Q: The target is a ricin B lectin domain-containing protein from Actinomycetes.

Target sequence: MTIRRWAAAAAAILSVAVLTGSAQAAPTAAPVPSGPVVITNDAHTNYLVPDDTVGNAGTFLQVYYRQDHPFPRTFQFEQVNGRPGIFHWKSARTGNCADARAGEPGGSVYLAACTTNKSQWWILRSTDESPARWVLSPFLNEDVAVTGLFGDDNYAPLRELPNPNSPTTSQMWHFTRQ

Starting minibinder: MENLPKDMKVFIKKARAKDGDKKLWLYIILFEDKNGFKFKKSFTSEKKFKKAVKKLRKQGFKVKPLKN

Modelled complex:
Amino acid sequence: MTIRRWAAAAAAILSVAVLTGSAQAAPTAAPVPSGPVVITNDAHTNYLVPDDTVGNAGTFLQVYYRQDHPFPRTFQFEQVNGRPGIFHWKSARTGNCADARAGEPGGSVYLAACTTNKSQWWILRSTDESPARWVLSPFLNEDVAVTGLFGDDNYAPLRELPNPNSPTTSQMWHFTRQ
Amino acid sequence: MENLPKDMKVFIKKARAKDGDKKLWLYIILFEDKNGFKFKKSFTSEKKFKKAVKKLRKQGFKVKPLKN
């Protein structure tokens, strides 16, 4: 009788905890860095950089193996006002915004003057690894991610992300604080 | 790619790439506007690439190979 009274009180508490626990996601994201970072690809360690290595508007992002110009290779993420989890992705040097247009598979990411256009909104997902790896998807198409290809054309296109829980290593990025 | 400016320059190239450990061919369309702003679209399917190029030619664009 006494065990059932405590069990009833514990069951009420557990019922609330179970309901809240079943709705609660596991601890998910590493915090997005608030300052400038260098971004490297998990597959080949090359740097994500603008095509002109400066970050002017009208250039596209690529991967490059050298680190001889760290300032032009830095980026920062600023939360879009009123949109938790949605970011502007900026060149730290020029302040230009990464733009995915419609986010089509195979499309490039390019730098543009910052606007309110949702083509400049980004969703960042972290992995459970330590240090965290990051997947960068356009807000307008969460089914693709920035992918660092290595080869004749050093290119970082948007490519299909068919399972957001299992990105390829080319779609995983390491952020190093500066 | 719909409603592109008529003065857009259009180039194509083929490139080798790796996506992680997987080797692949990329079929690339490079767009350049009159101000020099650039955008690329890549395909891993030659069929989809050829369809995209055919559509651009039907829209009146001169599609040129981009030399190395």
């Amino acid at each position: 009788m006494t065990i059932r009274r405590w069990a009833a009180a514990a069951a009420a508490i557990l019922s609330v905890a179970v309901l809240t626990g079943s709705a609660q996601a596991a601890p998910t994201a590493a915090p997005v860095p608030s300052g400038p970072v260098v971004i490297t690809n998990d597959a080949h360690t090359n740097y994500l950089v603008p095509d002109d290595t400066v970050g002017n508007a009208g250039t596209f992002l690529q991967v490059y193996y050298r680190q001889d110009h760290p300032f032009p290779r830095t980026f920062q993420f600023e939360q879009v006002n009123g949109r938790p989890g949605i970011f502007h992705w900026k060149s730290a040097r020029t302040g230009n915004c990464a733009d995915a247009r419609a986010g089509e598979p195979g499309g490039s990411v390019y730098l543009a003057a910052c606007t309110t256009n949702k083509s400049q909104w980004w969703i960042l997902r972290s992995t459970d690894e330590s240090p965290a790896r990051w997947v960068l998807s356009p807000f307008l198409n969460e089914d693709v991610a920035v992918t660092g290809l290595f080869g004749d054309d050093n290119y970082a296109p948007l490519r299909e992300l068919p399972n957001p829980n299992s990105p390829t290593t080319s779609q995983m990025w390491h952020f190093t604080r500066q | 790619m719909e409603n592109l400016p008529k003065d857009m320059k259009v180039f194509i190239k083929k490139a080798r790439a790796k996506d992680g450990d997987k080797k692949l061919w990329l079929y690339i369309i490079l767009f350049e506007d009159k101000n020099g702003f650039k955008f690329k679209k890549s395909f891993t399917s030659e069929k989809k690439f050829k369809k995209a190029v055919k559509k651009l030619r039907k829209q009146g664009f001169k599609v040129k190979p981009l030399k190395n």

A: All structures and outcomes here come from computation, not from measurement.

Q: What does F37L+F39G+K40R+S42D do to the binder's third strand?

A: It is expected to hurt, and no reliable binding mode emerges. Originally, F37 rests on target A57 and G58, and F39 on target R101, G107, S108 and Y110. K40 and S42 pair their backbones with target S108 and G106. Removing aromatic surface and adding flexible glycine may loosen this strand, but no single substitution can be blamed.

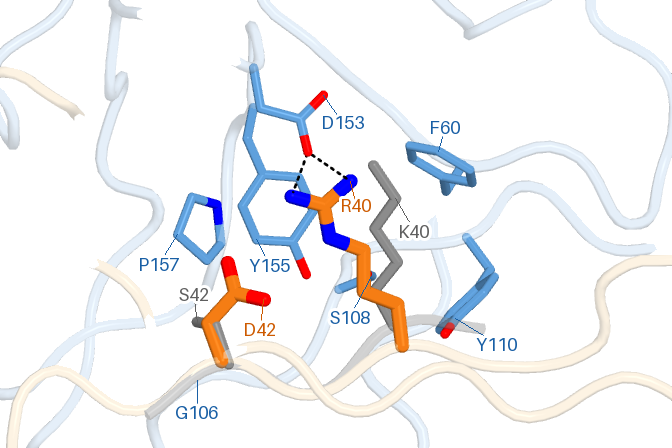
K40R and S42D near target F60, G106, S108 and Y155, with old side chains gray, new ones orange and target residues blue. Each close-up shows one of several predicted models, with close polar atoms joined by dashes; the text goes by what most predictions agree on, which may be fewer bonds.

Q: How does K18D+K38Y+K40P+S42A fare?

A: This candidate is predicted to destabilize the complex, leaving its placement uncertain. The original residues make backbone hydrogen bonds to target F150, G58, S108 and G106, respectively. Proline lacks an amide hydrogen and fits strands poorly, so K40P is a plausible culprit, though it is not isolated.

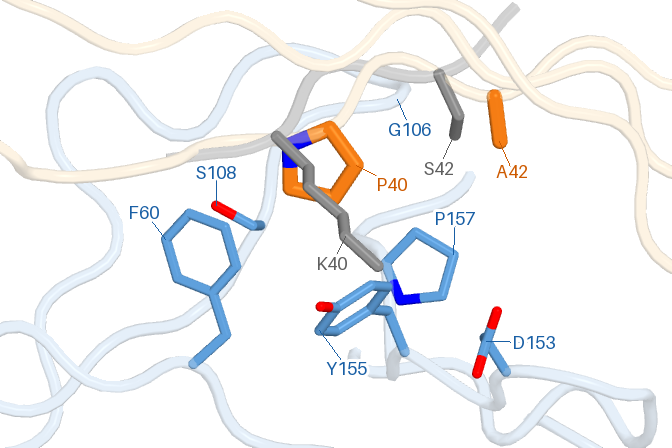
K40P and S42A near target F60, G106, S108 and Y155.

Q: What about K13Q+D19N, in the first strand?

A: The pair is expected to hurt, with no dependable pose. Binder K13 forms a salt bridge with target D153, while binder D19 forms one with target R159 and hydrogen-bonds to T168 and S170. Neutral amides cannot keep those charge pairs, which may explain the loss.

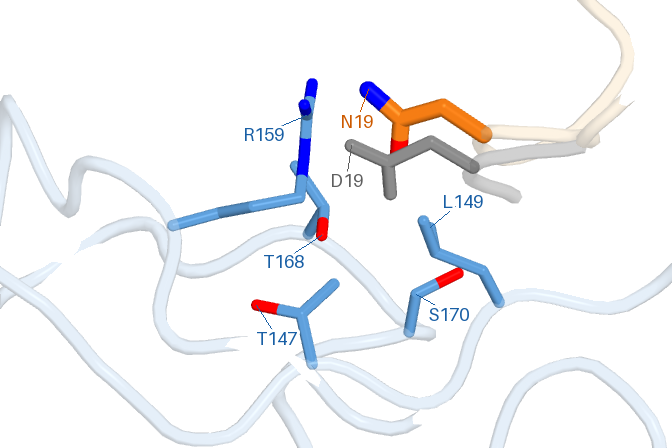
D19N, overlaid on the earlier pose, near target R159, T168 and S170.

Q: And L24N, in the second strand?

A: It is predicted to destabilize the complex, and the binder finds no clear position. L24 only grazes target R159, so its contacts do not explain this. Asparagine may support the binder's own strand less well.

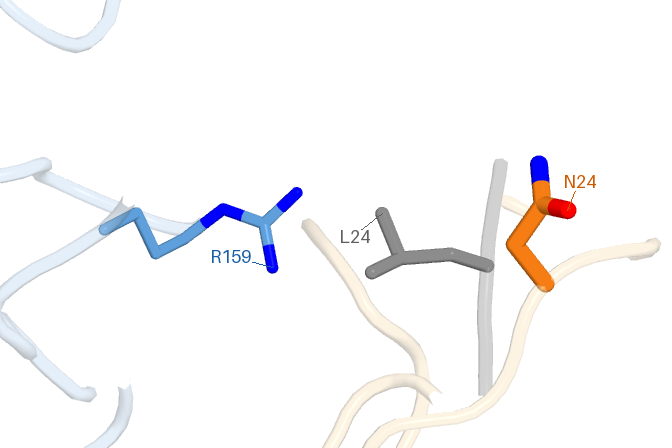
L24N, overlaid on the earlier pose, beside target R159.

Q: What happens with R16F+D19N+K38M+F39H?

A: The set is expected to hurt, and its docking is unresolved. It removes the charges that pair binder R16 with target D152 and binder D19 with target R159. It also alters K38, against target F60, and F39, against target Y110. D19N has now appeared in two unfavorable candidates, but never alone.

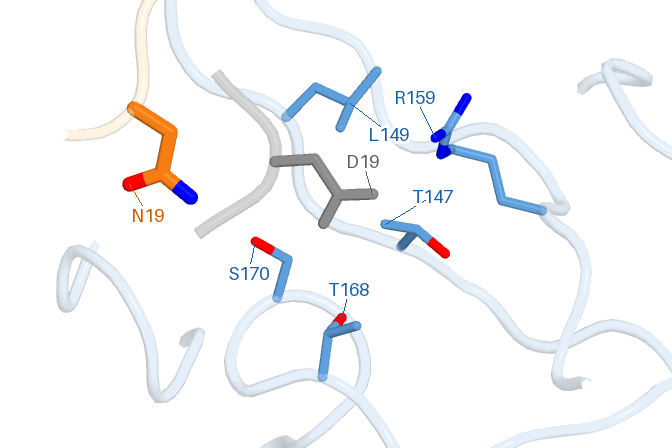
D19N, overlaid on the earlier pose, among target T147, L149, R159, T168 and S170.

Q: How about A15M+K41R?

A: Together they are predicted to destabilize the complex, with no trustworthy pose. Binder A15 just brushes target D152 and D153, where methionine might be crowded. Binder K41 pairs with target E104 and hydrogen-bonds to the P105 backbone. Arginine keeps the charge but changes the shape, so either could be responsible.

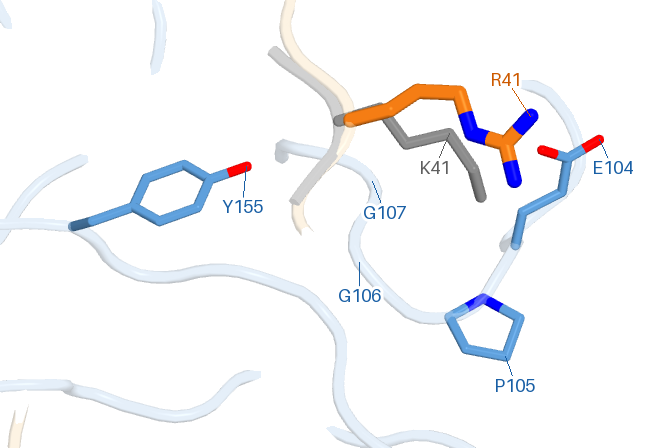
K41R, overlaid on the earlier pose, near target E104, P105 and G106.

Q: What does L26V do?

A: It is expected to hurt, and the binder cannot be placed with confidence. L26, in the second strand, leans on target L149. Shorter valine may lose that hydrophobic contact without offering anything in exchange.

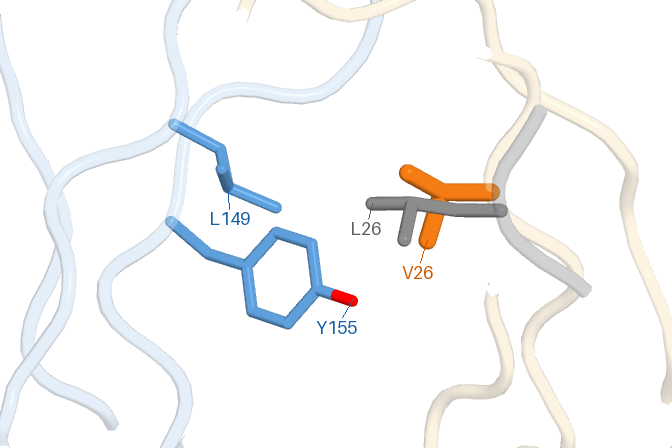
L26V near target L149 and Y155.

Q: And L24Y+S42F?

A: This candidate is predicted to destabilize the complex and yields no convincing pose. Binder L24 has little target contact, but S42 hydrogen-bonds to the backbone of target G106 and sits against Y155. Phenylalanine loses the hydroxyl and may be too bulky there, although tyrosine's share is unknown.

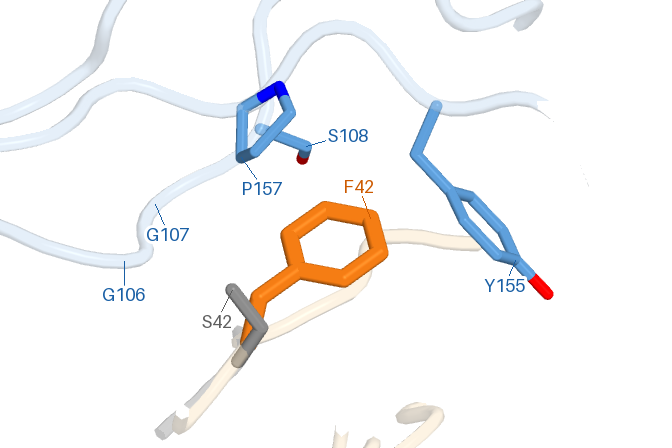
S42F near target G106, S108, Y155 and P157.

Q: What comes of F39Y+K40R?

A: Predicted binding is about unchanged, so the starting sequence remains the best design so far. Binder R40 reproduces lysine's contacts, including the salt bridge with target D153. Binder Y39 keeps target R101 but leaves G107, S108 and Y110. Elsewhere, binder R16 loses its salt bridge and S42 its packing on target Y155. Both conservative swaps appear tolerated.

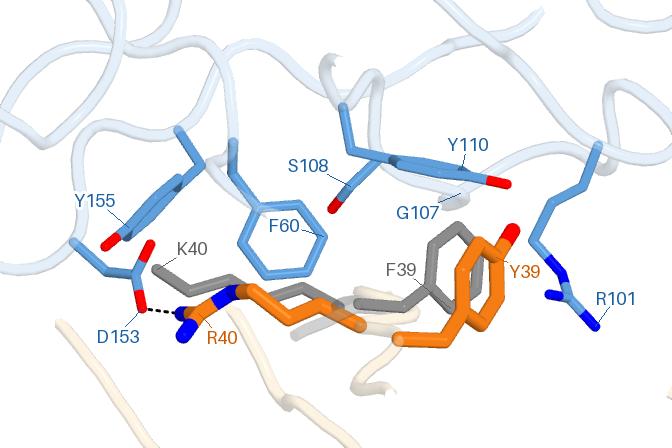
K40R and F39Y near target F60, R101, Y110 and D153.

Q: What about K41H+T44E?

A: The pair is predicted to stabilize the complex greatly, making this the best design so far. Binder T44, in a loop, scarcely reaches target R159, whereas E44 forms a salt bridge with it. H41 trades lysine's polar bonds for packing against target L14, V16, E104, G106 and G107. The pose also shifts, bringing binder E2 against target A9, and binder L4 and P5 against target W6. The new charge pair is an appealing explanation, but neither substitution is isolated.

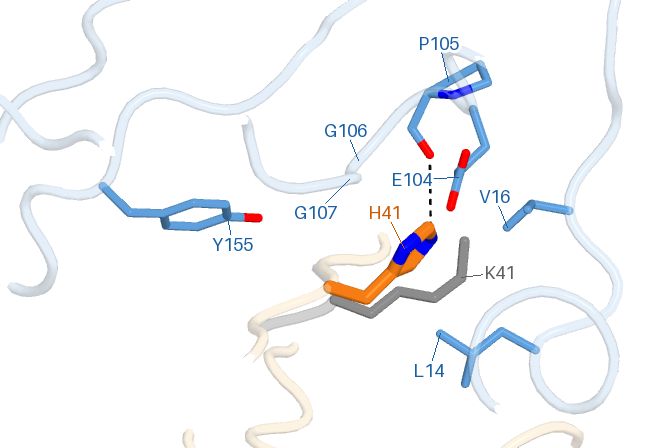
K41H, with the old binder overlaid on the new pose, near target L14, V16, E104 and G106.

Q: On that design, what does I29E do?

A: It is expected to help, and is carried forward. Binder I29, in the second strand, only skims target L14, and glutamate has no lasting partner. The contacts with target W6 and A9 disappear, and binder K22 comes near the like-charged target R159. None of this accounts for the gain.

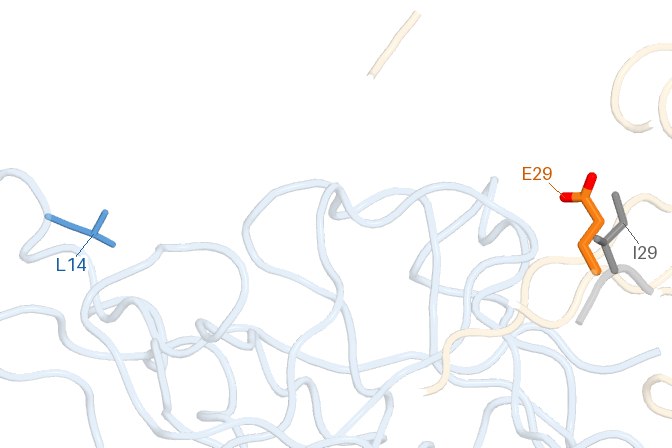
I29E near target L14.

Q: How does F11Y+A17I fare?

A: It is expected to hurt and is dropped. Binder position 11 makes no sustained target contact either way. I17 keeps alanine's contact with target L149 and adds F150. However, binder R16 loses its salt bridge with target D152, and binder D19 loses packing on target R159 and swaps its hydrogen bond from T168 to S170. The larger side chain may disturb its neighbors.

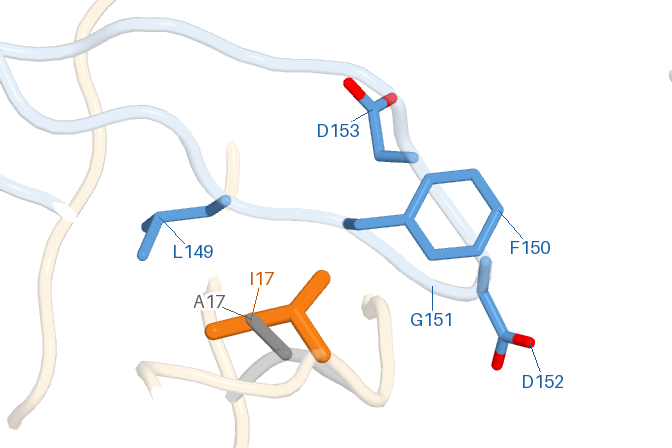
A17I beside target L149, F150 and D152.

Q: And F11Y+L24F+L26N+K40F?

A: This set is predicted to stabilize the complex and becomes the best design so far. Binder F24 now lies against target L149 and R159, while N26 leaves L149 to hydrogen-bond with target D153. F40 gives up lysine's salt bridge with D153 but retains the backbone pairing and packs against target F60, S108, Y155 and P157, a patch suited to an aromatic ring. Y11 stays without a steady partner. Binder K13 and R16 lose their salt bridges, while K13 gains packing on target Y155, and A15 and A17 on target D153. Better packing may outweigh the lost charge pairs, but the credit belongs to the group.

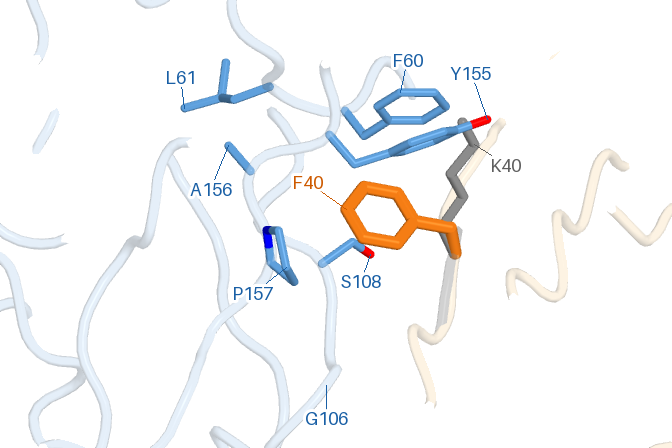
K40F among target F60, S108, Y155 and P157.

Q: What does R16E do?

A: No real change in binding is predicted, and it is not kept. Binder E16 preserves the backbone hydrogen bond with target D152, despite bringing a like charge close, and binder K13 slips off target Y155. In this design, the backbone at position 16 seems to matter more than the charge.

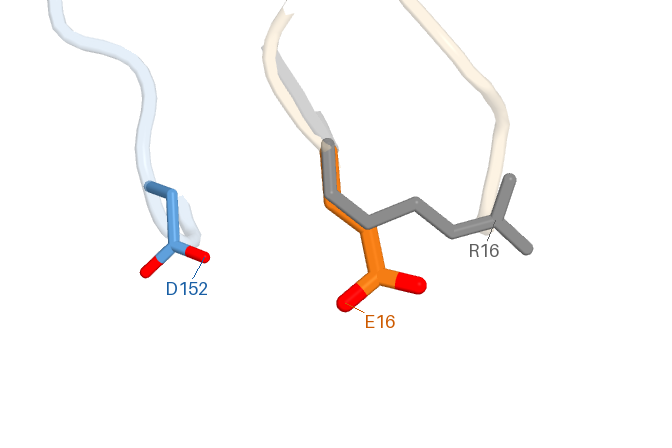
R16E beside target D152.

Q: What about F39V?

A: It is expected neither to help nor to hurt, so F39 stays. The binder's phenylalanine touches target R101, while valine touches Y110 instead. A ring appears dispensable here.

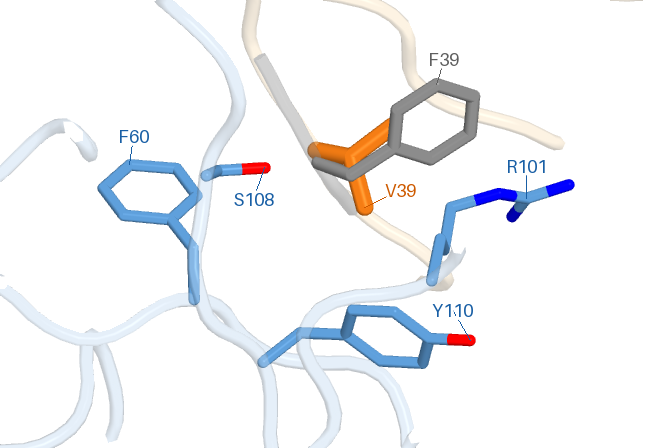
F39V near target R101 and Y110.

Q: Which design comes out best overall?

A: The one carrying F11Y+L24F+L26N+I29E+K40F+K41H+T44E. It is predicted to stabilize the complex far more than the starting sequence does, with a confidently modelled interface.

Final sequence: MENLPKDMKVYIKKARAKDGDKKFWNYIELFEDKNGFKFFHSFESEKKFKKAVKKLRKQGFKVKPLKN

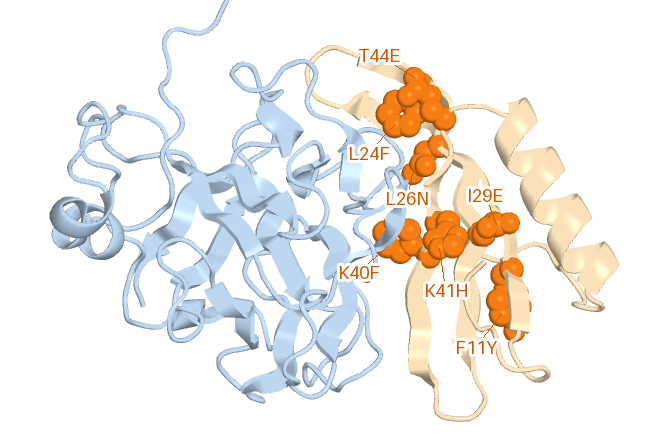
The whole final complex, with the target pale blue, the binder pale orange and side chains that differ from the start as orange spheres.

Q: What does this target want from a binder?

A: The predictions favor strands that pair with its exposed backbone: binder 16 and 18 with target D152 and F150, and binder 38, 40 and 42 with target G58, S108 and G106. They favor acidic side chains at binder 19 and 44, around target R159. They also favor, as a set, phenylalanine at 40 against target F60, Y155 and P157, phenylalanine at 24 over target L149, and asparagine at 26 facing target D153. Histidine at 41 and glutamate at 29 accompany gains but have no steady target contact in the final model. Binder 16 and 39 tolerate some variety.

The predictions disfavor asparagine at 24 and valine at 26. On evidence from combined substitutions only, they also argue against proline or glycine in the third strand, neutralizing binder D19, and adding bulk at 15, 17 or 42.